Nanobody design against a CBS domain-containing protein

The starting design is a 124-residue nanobody (VHH), modelled with its CDR2 and CDR3 loops against a CBS domain-containing protein from Alphaproteobacteria. Nothing here is measured in a laboratory: the structures are computed, and each effect is judged by a prediction model's score for the interface.

Target sequence, possibly one domain of the protein: MYRIYSAPAGAEDIPPLERDRLLHKDVADMDEAIGWAAHMSRTGHAVLLIEGDDGTSLGAGEIASALRQRMS

Starting nanobody: QVQLQESGGGLVQAGGSLRLSCAASGRTSSTNTMGWFRQAPGKEREFVAAILLKFNITYDADSVKGRFAISRDNAKNTVYLQMNSLKPEDTAVYYCAASTSKSLNSDLSEYLYWGQGTQVTVSS

The two are predicted to dock like this:
């Protein structure tokens, strides 16, 4: 299970450690997580963090890199 | 208990391309991240690119973004660094490294295993 954290429009400066203030979505696998991140990015949200129960952790820079790979 | 062997270095003219290879052997089951670092004469070793092996998710340094690409061989414990549009400032010894971290990582101290390095020289 992976959780994607994003900031709503107008709240892009919320720190990732303040998870209570972030939008979140839970998905089954990493491909779905990157797909949701792409959707949120296209709708103007900042995608800040992906965490997995397997210990995986991707910050905003790594997520941006993964989105570029998916689009190339 | 992980051995890393780089290959593919050499002399190339500016604007040219090279592909580096890094073969991993030994007890590779706990290796989650592999990366490339480089060290130019008189400079500190710097991060180039990393790959999170489970998901093939990559991250590259700003200085090489759009020119270099890290990848892996699905059938082997081998990673590659494709280097395009090479510049004289890319001249360095390139090192392969491996980590047990489950996050992409640019910090040298997180990498436990290192190769011996391969020289890349870009002439103007």
């Amino acid at each position: 299970m992976y959780r994607i954290y994003s900031a709503p429009a107008g709240a892009e400066d919320i720190p990732p450690l303040e998870r209570d203030r972030l939008l979140h979505k839970d998905v089954a696998d990493m491909d779905e997580a990157i797909g949701w991140a792409a959707h949120m990015s296209r709708t103007g949200h900042a995608v800040l963090l992906i965490e997995g129960d397997d210990g995986t952790s991707l910050g905003a820079g790594e997520i941006a890199s993964a989105l570029r790979q998916r689009m190339s | 208990q992980v051995q890393l062997q780089e290959s593919g270095g050499g002399l190339v003219q500016a604007g040219g391309s090279l592909r580096l290879s890094c073969a991993a052997s030994g007890r590779t089951s706990s290796t989650n991240t592999m990366g490339w670092f480089r060290q130019a004469p008189g400079k500190e070793r710097e991060f180039v690119a990393a790959i999170l092996l489970k998901f093939n998710i990559t991250y590259d340094a700003d200085s090489v973004k759009g020119r270099f690409a890290i990848s892996r061989d699905n059938a082997k414990n081998t990673v590659y660094l494709q280097m395009n549009s090479l510049k004289p400032e890319d001249t360095a010894v390139y090192y392969c490294a491996a980590s047990t971290s489950k996050s992409l990582n640019s910090d040298l101290s997180e990498y436990l295993y290192w190769g011996q390095g391969t020289q890349v020289t870009v002439s103007s």

Residues are numbered sequentially along each chain, not by an antibody scheme. In CDR2, binder K54 forms a salt bridge with target D54, F55 rests on target Y2, M30 and T56, and I57 also touches target M30. Binder T58 hydrogen bonds to S65 and Q69 on a target helix, and Y59 lies against G61 and E62 of the same helix. Nearby, framework K65 faces the like charge of target R68.

In CDR3, binder K102 hydrogen bonds to the backbone of target D54 and leans on target G55, where a loop leads into a strand. Binder S103 bonds to that strand's backbone at S57, and binder L104 touches target E62. Each step makes substitutions in the incumbent, the best design so far, and is compared with it.

Step 1. T58L leaves predicted affinity about the same. This CDR2 position keeps its backbone hydrogen bonds to target S65 and Q69, while the threonine's additional bond to Q69 gives way to leucine packing. The polar and nonpolar contacts appear to be worth about the same, and the starting design remains the incumbent.

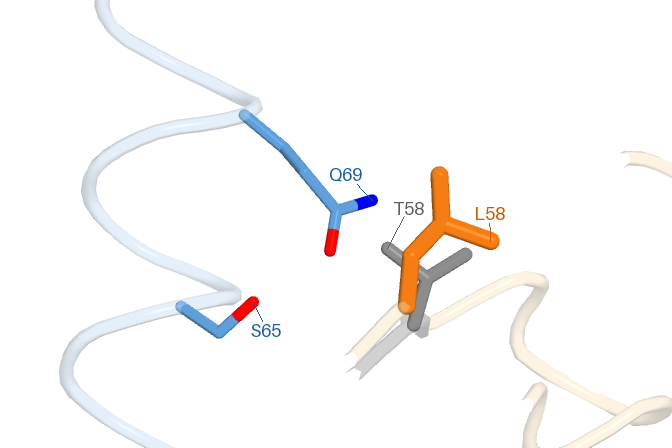
T58L beside target S65 and Q69, with the old side chain gray, the new one orange and target residues blue. Throughout, dashed lines are the polar contacts of just the one model drawn; only those that persist from model to model count as bonds in the text.

Step 2. Y59H+K102L comes out level in the prediction. Histidine keeps the tyrosine's contacts with target G61 and E62 and adds a hydrogen bond to target S65, although binder T58 loses its own bond to that serine. Binder L102 gives up the lysine's bond to target D54, lies along target D54, G55 and T56, and pairs backbones with target S57. Gains and losses may cancel, and neither substitution is kept.

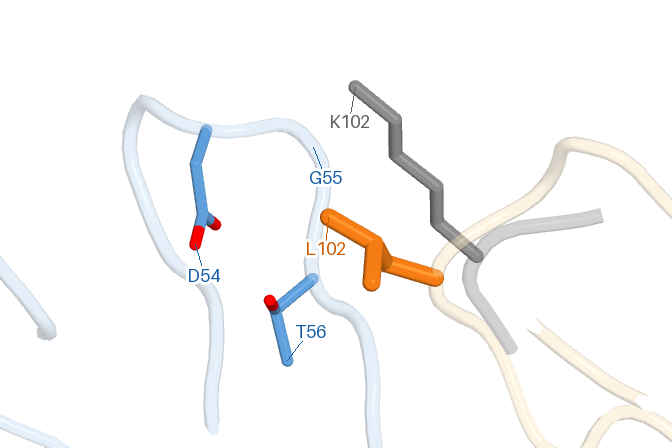
K102L with target D54, G55 and T56.

Step 3. With T58L+Y59H+N105M, predicted affinity rises. Binder L58 rests on target Q69, and H59 fits against target G61, E62 and S65, hydrogen bonding to the serine. In CDR3, N105 has no stable contact, whereas M105 packs against target E62 and bonds to it through the backbone. Binder K65 gains contact with target R68, while binder K102 and L104 lose their packing against target G55 and E62, respectively. Methionine is a tempting explanation, being the only substitution not yet seen in a level result, but it is never tested alone. All three enter the incumbent.

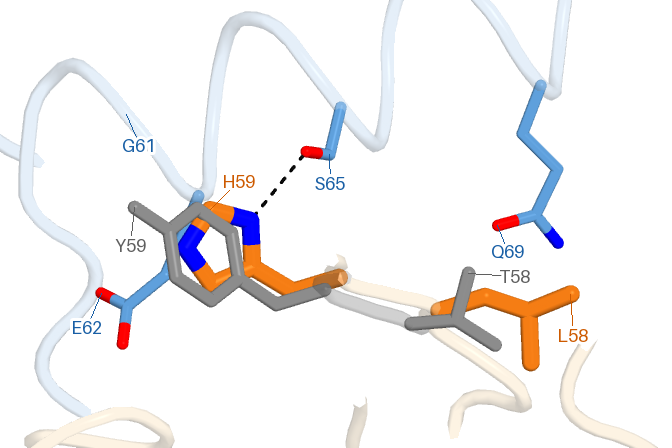
Y59H and T58L with target G61, E62, S65 and Q69.

Step 4. K102L+L104G is far superior by the score. Leucine at binder position 102 again trades a hydrogen bond for nonpolar contact across target D54, G55 and T56, keeping the backbone pairing with target S57 that the lysine has by now acquired. Binder position 104 only grazes target S57 and E62, before and after. Glycine may let CDR3 settle by removing a bulky side chain that does little, but the pair's effects cannot be separated here. Both are carried forward.

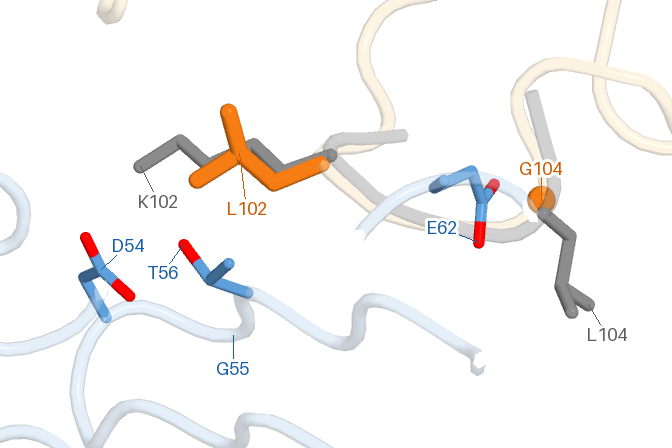
K102L and L104G with target D54, G55, T56 and E62.

Step 5. Predicted affinity falls sharply with F55L+I57T+L102Y. In the incumbent, these binder positions make three nonpolar contacts: F55 with target Y2 and M30, I57 with target M30 and A66, and L102 with target residues 54 to 56. The variant has no reliable modelled placement, so there are no new contacts to interpret and no single substitution to blame. The incumbent stays.

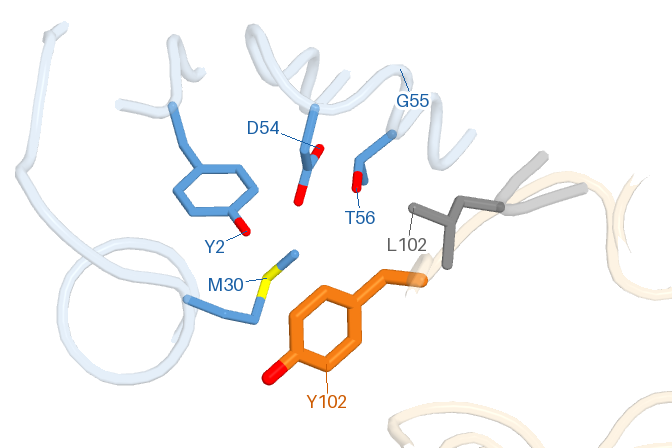
L102Y with target Y2, M30, D54, G55 and T56.

Step 6. G104T comes out behind in the prediction. Threonine adds a backbone hydrogen bond with target S57, where glycine makes only a glancing contact. However, three contacts disappear elsewhere: binder L102 with target G55, binder S103 with target S57, and binder K65 with target R68. A branched side chain probably shifts the loop enough to cost more than the bond returns. Glycine is retained.

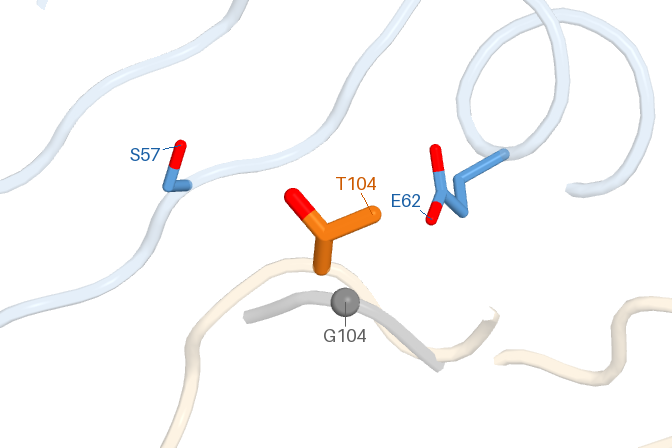
G104T with target S57 and E62.

Step 7. F55W+L102Y is far inferior by the score. Tryptophan still reaches target Y2 and M30, but tyrosine rests only on target T56, losing the leucine's contacts with target D54 and G55 and its backbone pairing with target S57. The salt bridge from binder K54 to target D54 also goes, as does the contact of binder K65 with target R68. One or both larger rings may be too bulky for the site, and neither is adopted.

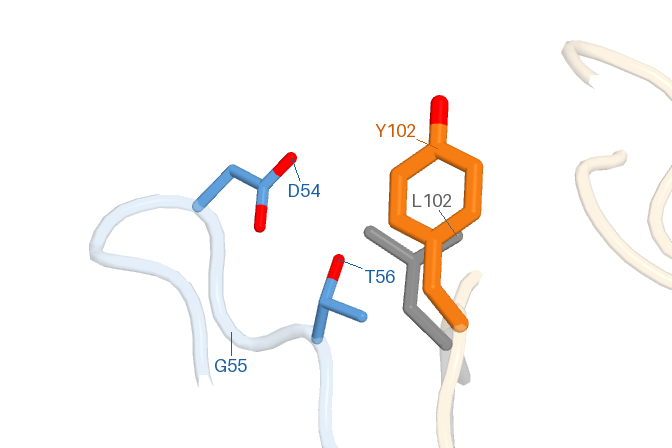
L102Y with target D54, G55 and T56.

Step 8. For F55M, predicted affinity is much lower. Methionine touches the same target residues as phenylalanine, Y2 and M30, and the only contact lost is between binder I57 and target A66. That hardly explains so large a change. A flat, rigid ring plausibly fills this spot better than a flexible chain of similarly nonpolar character. F55 stays.

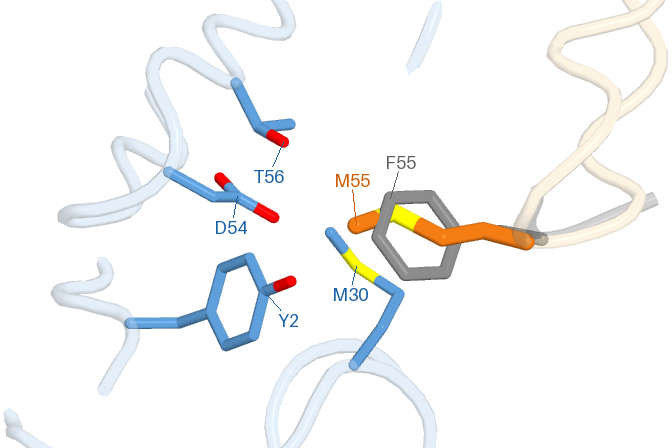
F55M with target Y2, M30, D54 and T56.

Step 9. S103G comes out ahead in the prediction. The serine's packing against target S57 is replaced by faint contact with target S57, L58 and E62, but the neighbouring binder G104 gains a backbone hydrogen bond to target E62. Two consecutive glycines can take backbone shapes that other residues find difficult, which may be what brings this bond within reach. The substitution joins the incumbent.

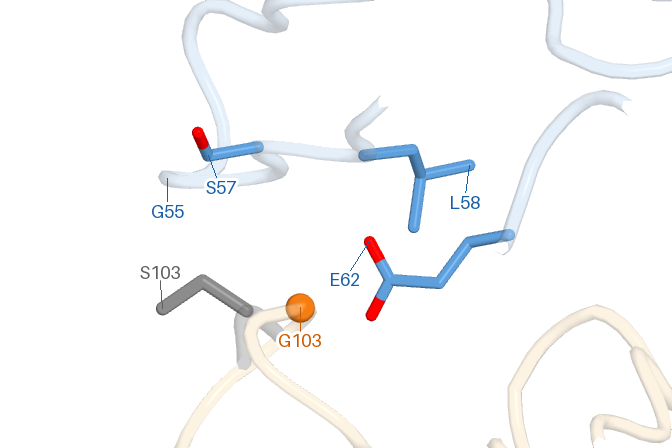
S103G with target G55, S57, L58 and E62.

Step 10. F55R makes predicted affinity fall steeply. Arginine keeps contact with target M30, hydrogen bonds to target Y2 instead of packing against it, and forms a salt bridge with target D54. Binder K54 loses its bridge to that same aspartate, so the ion pair merely changes hands while the aromatic ring is lost. That is the likely cost, and the incumbent is unchanged.

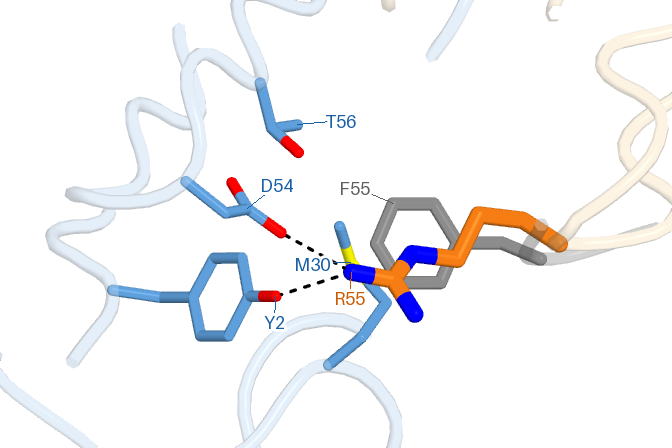
F55R with target Y2, M30, D54 and T56.

Step 11. L102Y+G104D lands far behind in the prediction. Tyrosine keeps the backbone pairing with target S57 and contact with target D54 and T56, but misses target G55. Aspartate replaces the glycine's hydrogen bond to target E62 with a negative charge next to that glutamate, a likely source of repulsion. Binder I57 also moves from target A66 to M30. Either substitution could contribute, and both are discarded.

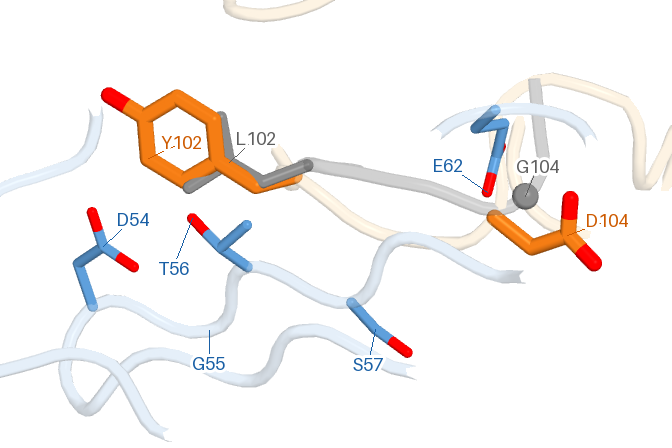
L102Y and G104D with target D54, G55, T56, S57 and E62.

Step 12. On its own, I57T gives a much lower predicted affinity. Isoleucine in CDR2 sits against A66 on the target helix, whereas threonine only brushes target A66 and Q69. Both side chains branch at the beta carbon, so the loss probably comes from threonine being shorter and more polar against an alanine methyl group. I57 is kept.

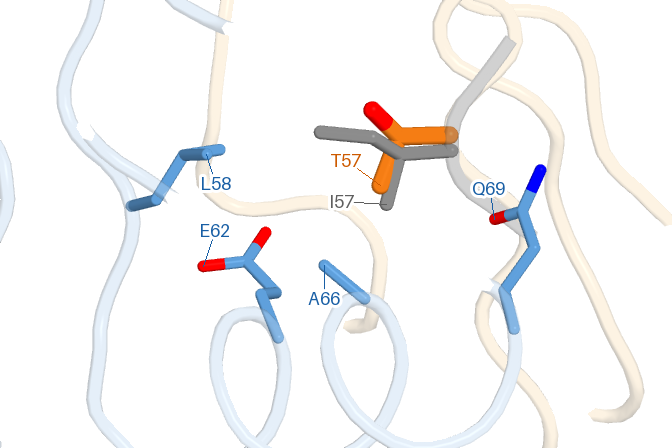
I57T with target L58, E62, A66 and Q69.

Step 13. L102N is inferior by the score. Asparagine preserves the backbone pairing with target S57 and contact with target T56, but no longer covers target D54 and G55. The two side chains are similar in shape, which suggests that leucine's nonpolar surface adds something beyond the backbone bond. Leucine remains.

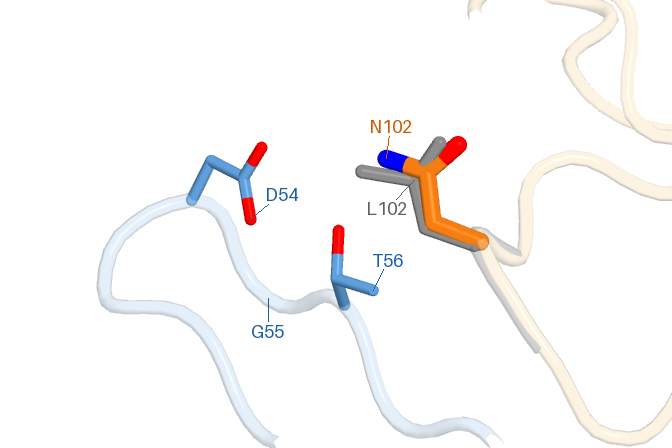
L102N with target D54, G55 and T56.

Step 14. Under F55Y+L58F+L102N, predicted affinity drops a long way. The nanobody is modelled in a different pose. Binder Y55 leaves target Y2 to lie among target M30, D31, I34, A66 and R70, hydrogen bonding to D31. Binder F58 has no lasting contact where leucine holds target Q69, and binder N102 leaves the strand for target D29, M30 and D31. These contacts belong to another arrangement and say little about each residue's fit at the original site. None of the three is kept.

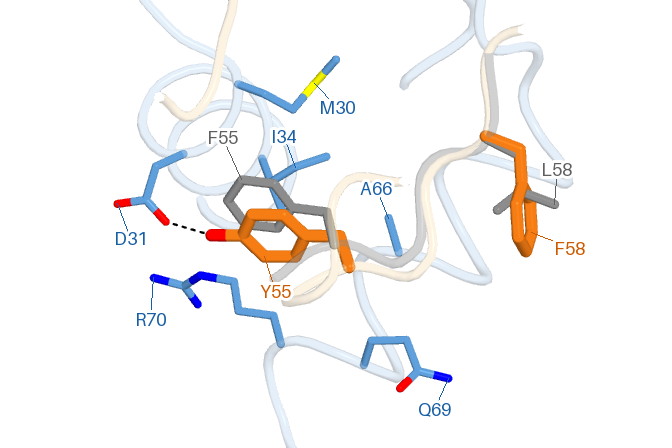
F55Y and L58F with target M30, D31, I34, A66, Q69 and R70, the earlier binder being overlaid on this step's pose.

Step 15. L58F+L102A+G103Y finishes far behind in the prediction. Phenylalanine keeps both the packing and the backbone bond with target Q69. Alanine retains target T56 and the pairing with target S57 but falls short of target D54 and G55. Tyrosine presses against target S57, and binder G104 loses its bond to target E62. In CDR2, F55 gains target T56 and I57 shifts from target A66 to M30. The CDR3 losses fit steps 9 and 13, though no substitution is isolated. The incumbent stands.

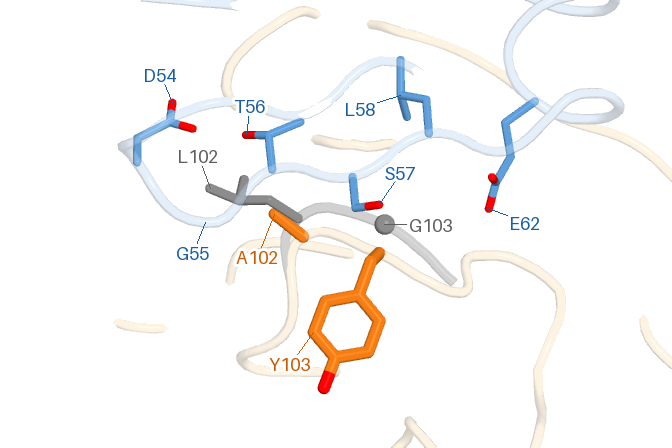
L102A and G103Y with target D54, G55, T56, S57, L58 and E62.

Step 16. L58P+H59Y is markedly inferior by the score. Proline still touches target Q69, but its backbone hydrogen bond is to target S65 instead. Tyrosine keeps target G61 and E62 while losing the histidine's packing and bond with target S65. Proline has no backbone NH and restricts the chain, so it may disturb CDR2, but the histidine's removal could matter too. Neither is carried forward.

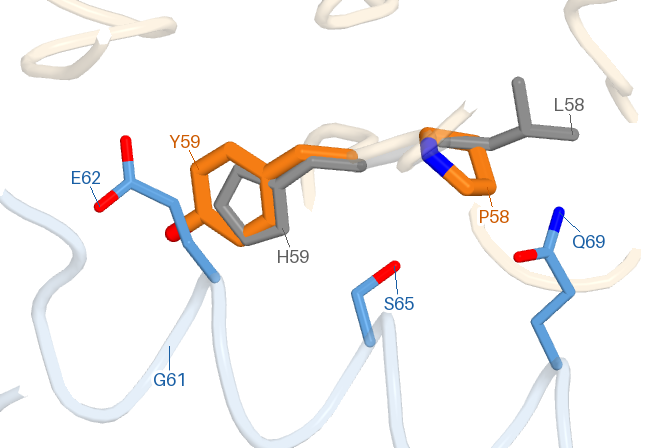
H59Y and L58P with target G61, E62, S65 and Q69.

The best design overall is the one from step 9, carrying T58L+Y59H+K102L+S103G+L104G+N105M. Its predicted affinity is far higher than the starting design's, and its interface is modelled with confidence.

Final nanobody: QVQLQESGGGLVQAGGSLRLSCAASGRTSSTNTMGWFRQAPGKEREFVAAILLKFNILHDADSVKGRFAISRDNAKNTVYLQMNSLKPEDTAVYYCAASTSLGGMSDLSEYLYWGQGTQVTVSS

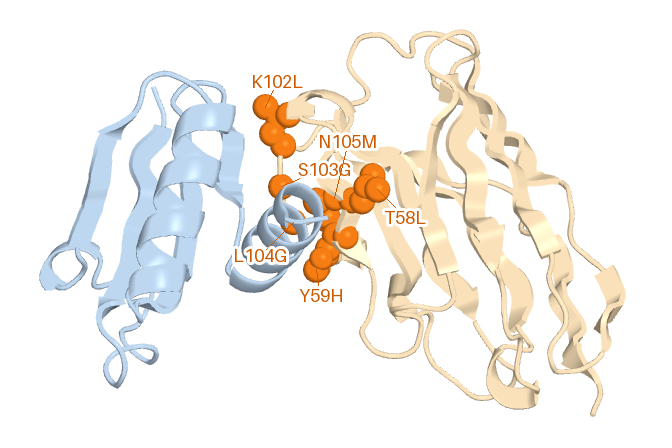
The whole final complex, with the target pale blue, the binder pale orange and the side chains that differ from the start shown as orange spheres.

For this target, the predictions favor nonpolar side chains at binder positions 55, 57 and 102. F55 covers target Y2 and M30, where methionine and arginine are both poor replacements. I57 meets target A66, where threonine is not enough. L102 covers target residues 54 to 56 while its backbone pairs with target S57. Asparagine does less well there, and tyrosine appears only in combinations that fall far behind.

At binder positions 103 and 104 the predictions favor glycine, apparently because it lets the CDR3 backbone reach target E62. Binder M105 also holds that glutamate, while H59 engages target G61, E62 and S65, though neither has its contribution isolated. Binder position 58 accepts leucine or threonine against target Q69. The salt bridge from binder K54 to target D54 and the backbone bond from binder N56 to target Q69 complete the modelled contacts, but neither position is varied.

The clearest things to avoid are replacing the phenylalanine ring at binder position 55, making 57 or 102 polar, and adding bulk at 103 or 104. On the weaker evidence of combined substitutions, the predictions also disfavor an acidic residue beside target E62 and proline at binder position 58.